# Side-chain changes in a minibinder against a bacterial sensory box histidine kinase/response regulator

The surface that the binder covered on this bacterial sensory box histidine kinase/response regulator consisted mainly of a helix and a neighbouring loop. The helix carried acidic residues near its start, then a small hydrophobic patch and several basic side chains. The loop added proline, phenylalanine and lysines.

Target sequence: MPNKPLKIMLIDDEDIVGKRLKPALEKTGDLVETFQDGEQALARFNEMPFDIVVTDIRMEKMDGIEILEKVLARSSTTKVIIITGYATVEIAREALSKGAFDFIAKPFKPVDLREIIKRASKELGC

The starting design, a helical minibinder of 75 residues: PESDDERRARSFRELLEVRDEARRLGLPAAIWLVTTMLEEMREGEVSAQEAESFLQFAQDYVRRSRARRAAEAAQ

A model of the two together, with the target as the first chain:
Amino acid sequence: MPNKPLKIMLIDDEDIVGKRLKPALEKTGDLVETFQDGEQALARFNEMPFDIVVTDIRMEKMDGIEILEKVLARSSTTKVIIITGYATVEIAREALSKGAFDFIAKPFKPVDLREIIKRASKELGC
Amino acid sequence: PESDDERRARSFRELLEVRDEARRLGLPAAIWLVTTMLEEMREGEVSAQEAESFLQFAQDYVRRSRARRAAEAAQ
């Protein structure tokens, strides 16, 4: 039987990030929804389940730690992957301690993110 | 009519120009993501349509960034 596509939420306040990464992640048949605003992303998360949330850690209105905490408060099965900025990984270590599945630092190749997503999907039991 | 290979070659050249301008403007997201597109294109992993779609978006992104700087300078 074919595997069900993953539902992936991608959050980054730079629109070019979603424009580039959405088609790259969809190459495996998964479904990606992109957001530039954390509140809009969380409202969408409340409307339907997502398997994986990928979020930039540093955004102007709502940082990725807050998104991580709110997603995990609402879903015990969703895996959260943190994208870190160019300057530091120390905040990513905090995210891991709070239950993030993994992190990846900019700049990265889309294939590297796909590999993390593949590992996360194995823990979902899909 | 232009072949898919010719379309990809033109898009590749134009993306190099976009990356050069992004470097001059200090736009790290554009530098990063245009570079990943160029790399995938060299590997043959990108259709002409996908390359053109991203090129148009990246050109617009750089244009918007340049306009923001001009507006800030004219305060």
């Amino acid at each position: 039987m074919p595997n069900k596509p993953l539902k992936i939420m991608l959050i980054d306040d730079e629109d070019i990030v979603g424009k580039r990464l959405k088609p790259a992640l969809e190459k495996t048949g998964d479904l990606v929804e992109t957001f530039q605003d954390g509140e809009q992303a969380l409202a969408r998360f409340n409307e339907m389940p997502f398997d994986i949330v990928v979020t930039d850690i540093r955004m102007e209105k709502m940082d990725g730690i807050e998104i991580l905490e709110k997603v995990l408060a609402r879903s015990s099965t969703t895996k959260v992957i943190i994208i870190t900025g160019y300057a530091t990984v120390e905040i990513a270590r905090e995210a891991l301690s709070k239950g993030a599945f993994d992190f990846i630092a900019k700049p990265f190749k889309p294939v590297d993110l796909r590999e993390i997503i593949k590992r996360a999907s194995k823990e979902l039991g899909c | 009519p232009e072949s898919d290979d010719e379309r990809r070659a033109r898009s590749f050249r134009e993306l190099l120009e976009v990356r050069d301008e992004a470097r001059r403007l200090g736009l790290p997201a554009a530098i990063w993501l245009v570079t990943t597109m160029l790399e995938e294109m060299r590997e043959g992993e990108v259709s002409a349509q996908e390359a053109e779609s991203f090129l148009q978006f990246a050109q617009d992104y750089v244009r918007r960034s340049r306009a923001r700087r001009a507006a800030e300078a004219a305060q």

Every structure and binding outcome described here was computed, and none was measured. Each design was made from the baseline, the best design up to that point, and compared with it.

## 1. A30L and L33K

On the binder's second helix, A30 grazed target I16, while L33 lay against target I16, V17 and R20. With A30L and L33K, the design ranked far lower than the start, and no reliable bound pose emerged. Crowding at position 30 or a charge on the hydrophobic patch could each have been responsible.

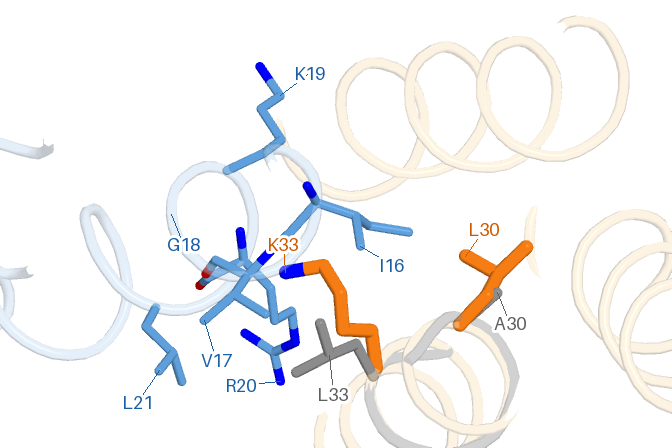
L33K and A30L laid onto the baseline pose, with old side chains gray, new ones orange and target I16 through L21 blue. Throughout, dashed lines are the polar contacts of just the one model drawn; the description keeps to bonds found in a majority of the models.

## 2. A30Q

A30Q changed only the binder alanine that brushed target I16. Predicted binding was far weaker, and the binder could not be placed with confidence. Glutamine was probably too large for the space.

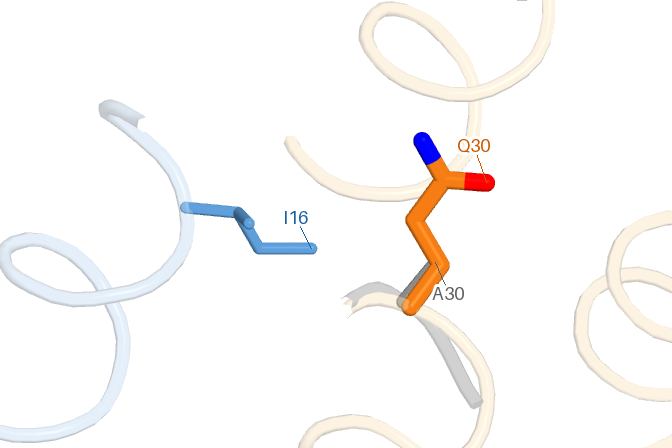
A30Q beside target I16.

## 3. E40D and S53D

E40D shortened a second-helix side chain that formed salt bridges with target R20 and K27, and S53D replaced a third-helix serine hydrogen-bonded to target K19. The design ranked higher and became the baseline. Binder D40 kept only the bridge to R20, and D53 made little contact with K19, so the contacts did not explain the gain. Extra negative charge near this basic stretch may have helped, but neither change was tested alone.

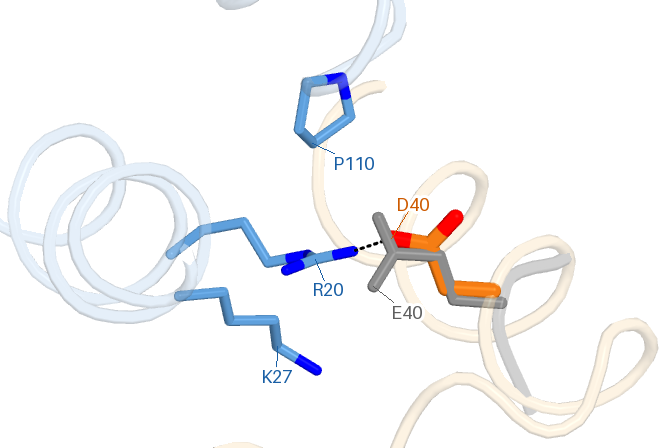
E40D with target R20, K27 and P110.

## 4. W32F

Binder W32, here changed to phenylalanine, rested on target K106, P107 and F108 and hydrogen-bonded to the F108 backbone. The modelled interaction got much weaker. F32 covered the same loop residues without the hydrogen bond. Phenylalanine has a smaller ring and no NH donor, which suggested that the bond, and perhaps the broader ring, mattered.

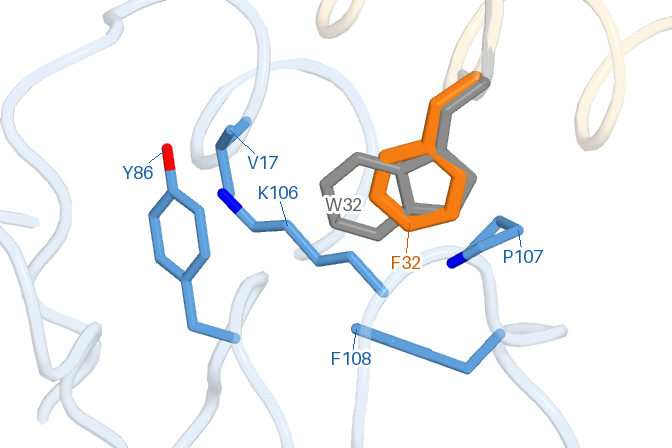
W32F with target V17, Y86, K106, P107 and F108.

## 5. A30V

A30V put a branched side chain where the binder's alanine lightly touched target I16. The change was predicted to weaken binding greatly. V30 still only grazed I16, and binder Y61 lost its packing against target E14. Since polar glutamine and nonpolar valine both fared badly, size was the likely problem, with extra bulk perhaps displacing nearby residues.

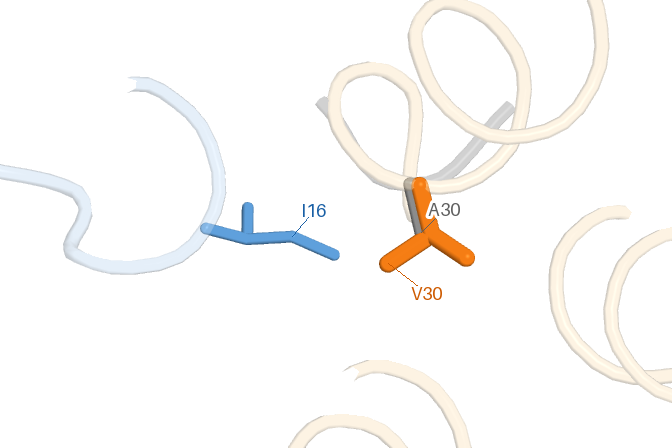
A30V beside target I16.

## 6. P28W and Y61R

P28W replaced a second-helix proline lying against target Y86. Y61R replaced a third-helix tyrosine that contacted target E14 and I16 and hydrogen-bonded to E14. Together they ranked far lower, leaving no dependable model of the complex. Either the bulk of tryptophan or the loss of the tyrosine ring might have disturbed the fit.

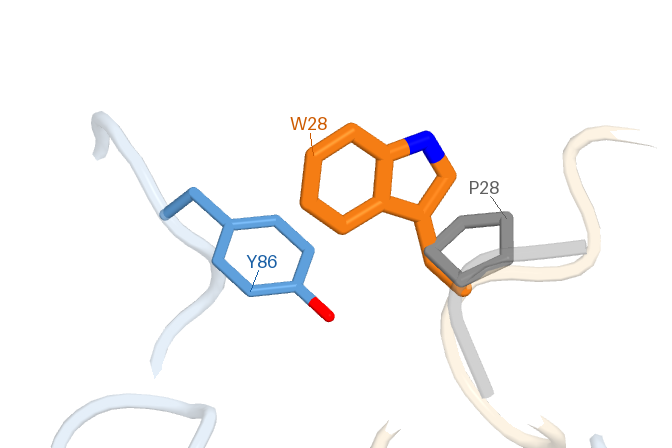
P28W laid onto the baseline pose, near target Y86.

## 7. E2L

E2L altered a loop residue near the binder's N-terminus that had no lasting contact with the target. Predicted binding was stronger, and the change joined E40D and S53D in the baseline. L2 made no consistent contact either, so the interface offered no explanation.

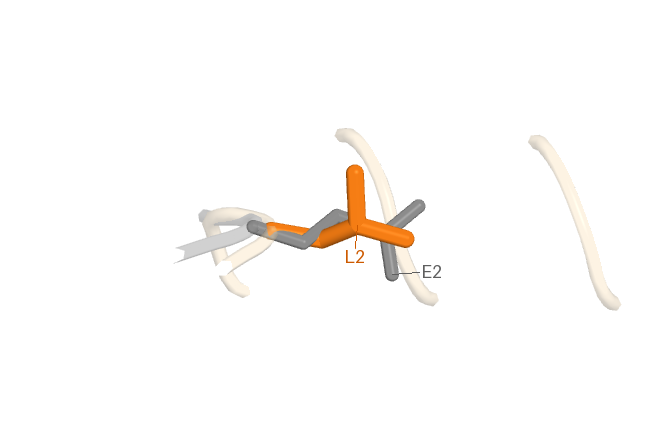
E2L, with no target residue close enough to show.

## 8. E50D and F57W

On the binder's third helix, E50 formed a salt bridge with target K27, and F57 lay across target D15, I16 and K19. E50D and F57W made the modelled interaction far weaker, and the binder's placement became uncertain. The shorter acid may have fallen short of K27, or the larger ring may not have fitted against the target helix.

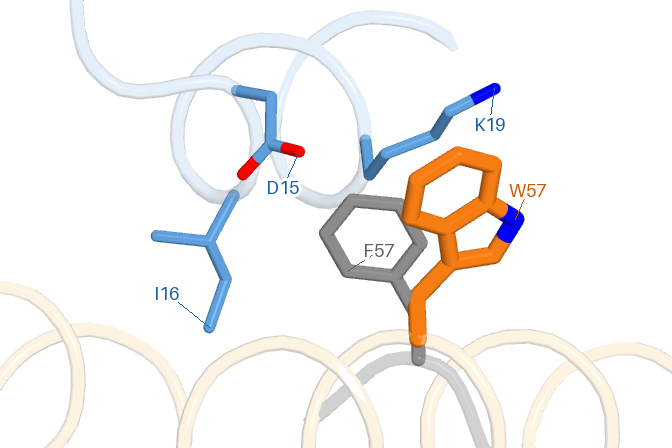
F57W with target D15, I16 and K19.

## 9. T36M and F57D

Binder T36 touched target P110 and hydrogen-bonded to target R20, partly through backbone atoms. T36M was combined with F57D, which removed the ring covering target D15, I16 and K19. This design ranked far below the baseline. M36 contacted target K109 instead of its former partners, while D57 lay against K19 and formed a salt bridge with it. That new bridge apparently could not offset the combined loss of hydrogen bonding and aromatic packing.

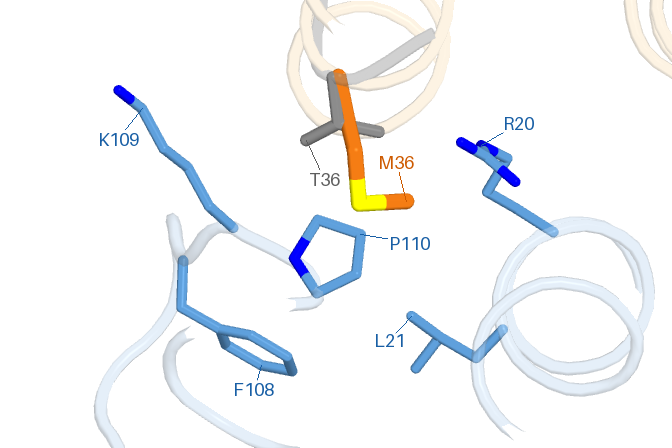
T36M with target R20, L21, F108, K109 and P110.

## 10. T36Y

T36Y changed the same binder threonine, the partner of target R20 and P110, on its own. Predicted binding was weaker. Y36 spread along target P107, F108, K109 and P110 but made no hydrogen bond to R20. Wider packing on the loop seemed a poor exchange for the polar link to that arginine.

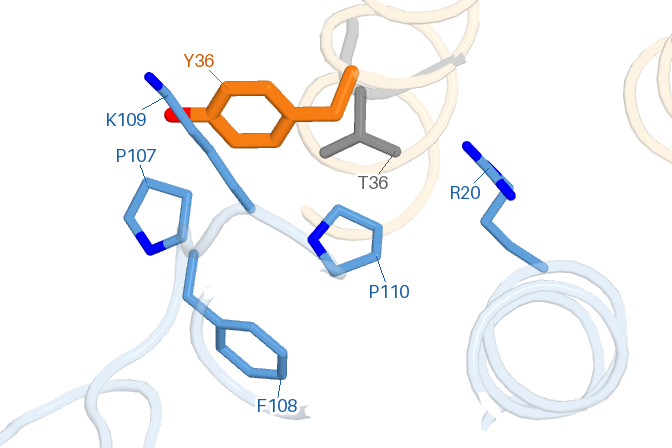
T36Y with target R20 and P107 through P110.

## 11. Y61T

Y61T removed the binder ring that lay on target E14 and I16 and offered its hydroxyl to E14. The design ranked lower. T61 retained contact with I16 alone, probably because threonine, although it also carries a hydroxyl, was too short to reach E14.

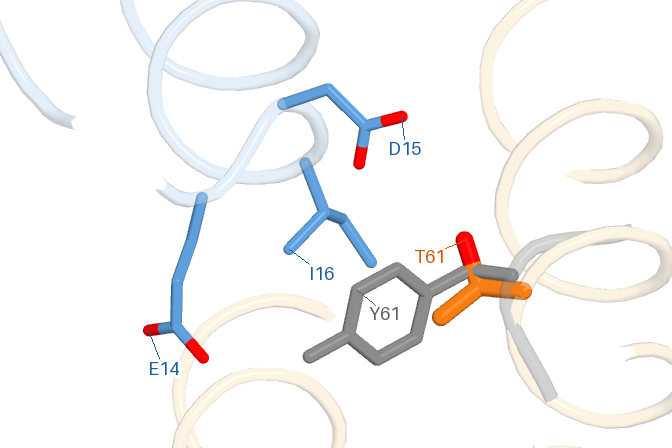
Y61T with target E14, D15 and I16.

## 12. A29L and E45F

A29L enlarged a second-helix alanine that skimmed target E14 and I16, and E45F changed a binder loop residue with a backbone hydrogen bond to target K27. The ranking was essentially unchanged, and neither change was kept. L29 settled against E14 and F45 preserved the backbone bond, but binder Y61 lost its hydrogen bond to E14. The gain and loss around E14 may have cancelled.

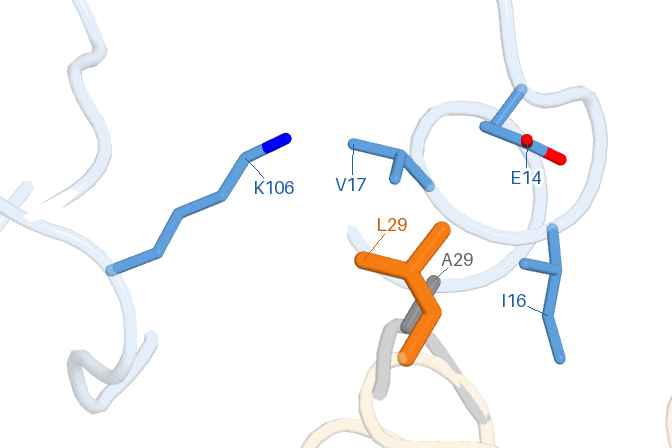
A29L with target E14, I16, V17 and K106.

## 13. Q56D

Q56D placed an acid on the binder's third helix, where glutamine had made no persistent target contact. The modelled interaction got stronger, and the change was carried into the baseline. D56 also lacked a stable partner on the target. Longer-range attraction to the target's basic residues was possible, but no direct contact accounted for the result.

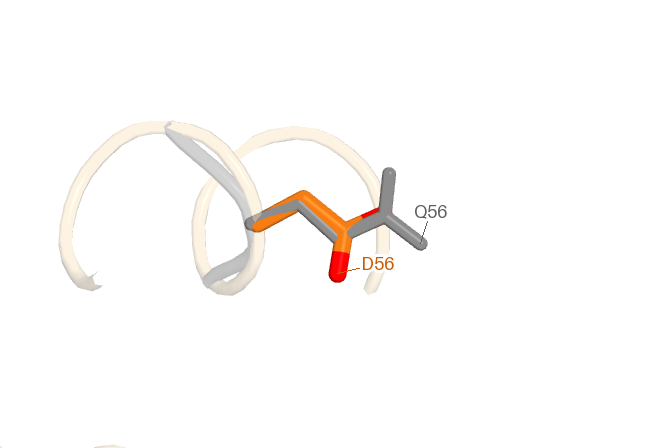
Q56D, with no target residue near enough to draw.

## 14. F54V

F54V shrank a third-helix side chain that sat against target I16 and R20. It was predicted to weaken binding sharply, and no trustworthy pose was obtained. Valine probably left a gap where the ring had covered the isoleucine and the arginine's aliphatic stem.

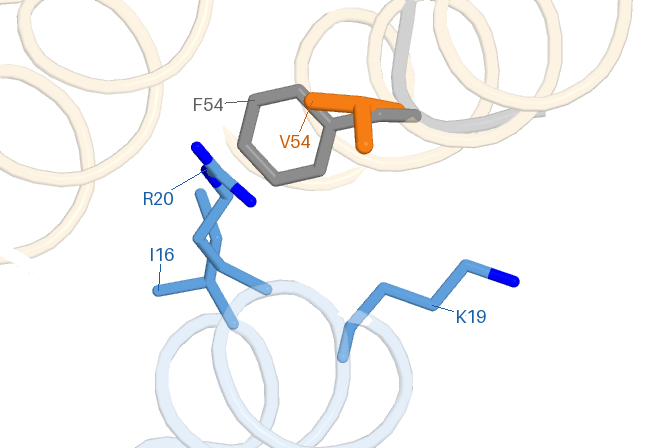
F54V laid onto the baseline pose, with target I16, K19 and R20.

## 15. F54L

F54L replaced the same binder ring on target I16 and R20 with a side chain closer to it in size. This design also ranked far lower, with its position on the target unresolved. Taken with the valine result, this suggested that hydrophobicity alone was insufficient and that the ring's reach or flat shape was needed.

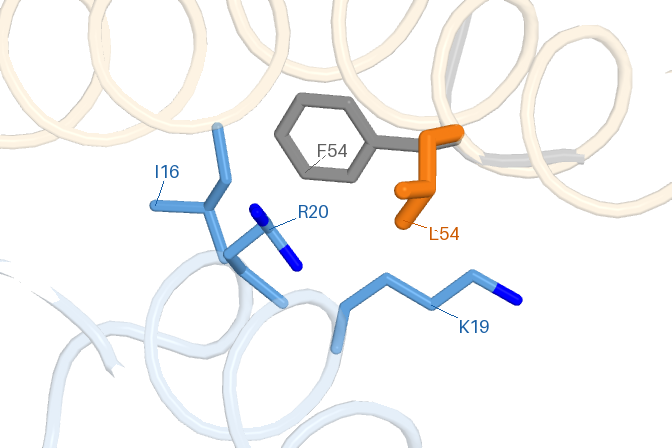
F54L laid onto the baseline pose, with target I16, K19 and R20.

## 16. E45M

E45M changed the binder loop residue linked to target K27 by a backbone hydrogen bond. Predicted binding stayed about the same, and the baseline kept its glutamate. M45 preserved the bond, as F45 had, consistent with a contact that depended little on the side chain.

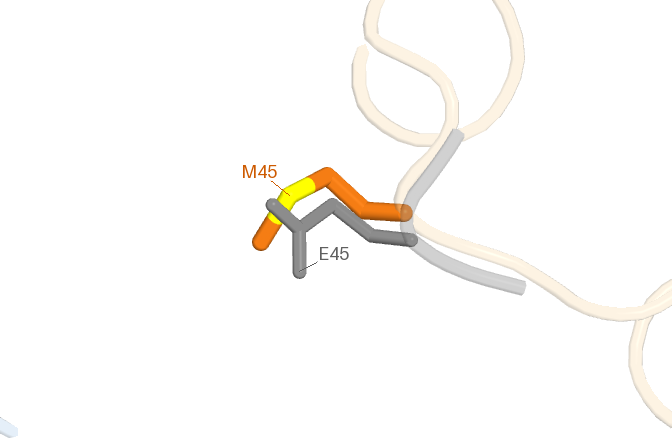
E45M, with no target residue close enough to appear.

## 17. T36W

T36W put a large aromatic group in place of the binder threonine that hydrogen-bonded to target R20 and touched P110. The modelled interaction got far weaker. W36 pressed against target R20, L21 and P110 without hydrogen bonding. Every replacement tried here lost the polar link to R20, making that a likely cause, although every one also added bulk.

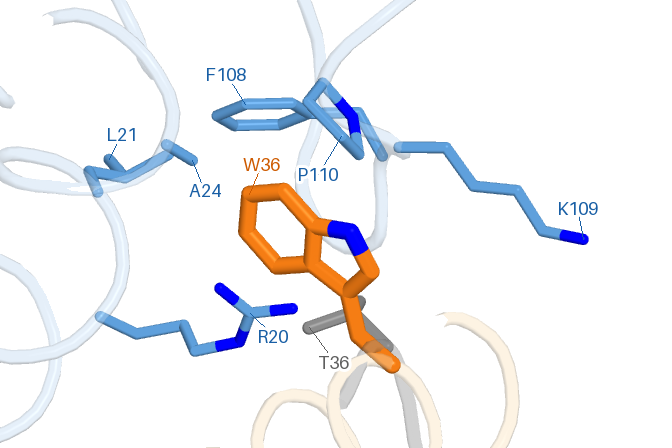
T36W with target R20, L21, A24 and F108 through P110.

## The final design and what the predictions favored

The best design overall was design 13, which carried E2L, E40D, S53D and Q56D. It ranked far higher than the start, and its interface was predicted with confidence.

Final sequence: PLSDDERRARSFRELLEVRDEARRLGLPAAIWLVTTMLEDMREGEVSAQEAEDFLDFAQDYVRRSRARRAAEAAQ

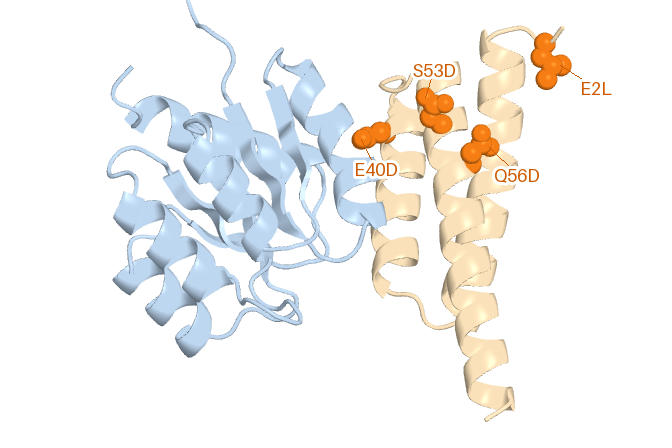
The whole final complex, with the target pale blue, the binder pale orange and side chains that differ from the start as orange spheres.

The predictions favored a binder that covered the patch around target I16 with closely fitting hydrophobic side chains. Binder F54 was the clearest case, since neither smaller aliphatic residue could replace it. Binder L33 and F57 lay on the same patch, though they were changed only alongside other residues. Tryptophan was favored at binder position 32, where it covered the target loop and bonded to the F108 backbone, and tyrosine at position 61, where it reached target E14.

Around that core, the predictions favored a small hydrogen-bonding threonine at binder position 36, facing target R20, and complementary charges. Binder D40, E50 and R64 paired with target R20, K27 and D15, respectively, although position 64 was never varied. The gains came from changes at the edge of the interface or away from it, for reasons the contacts left unclear, and binder position 45 tolerated different side chains. The changes to avoid, by these predictions, were anything larger than alanine at position 30, bulky replacements at 36, and smaller substitutes for the aromatic residues at 32, 54 and 61.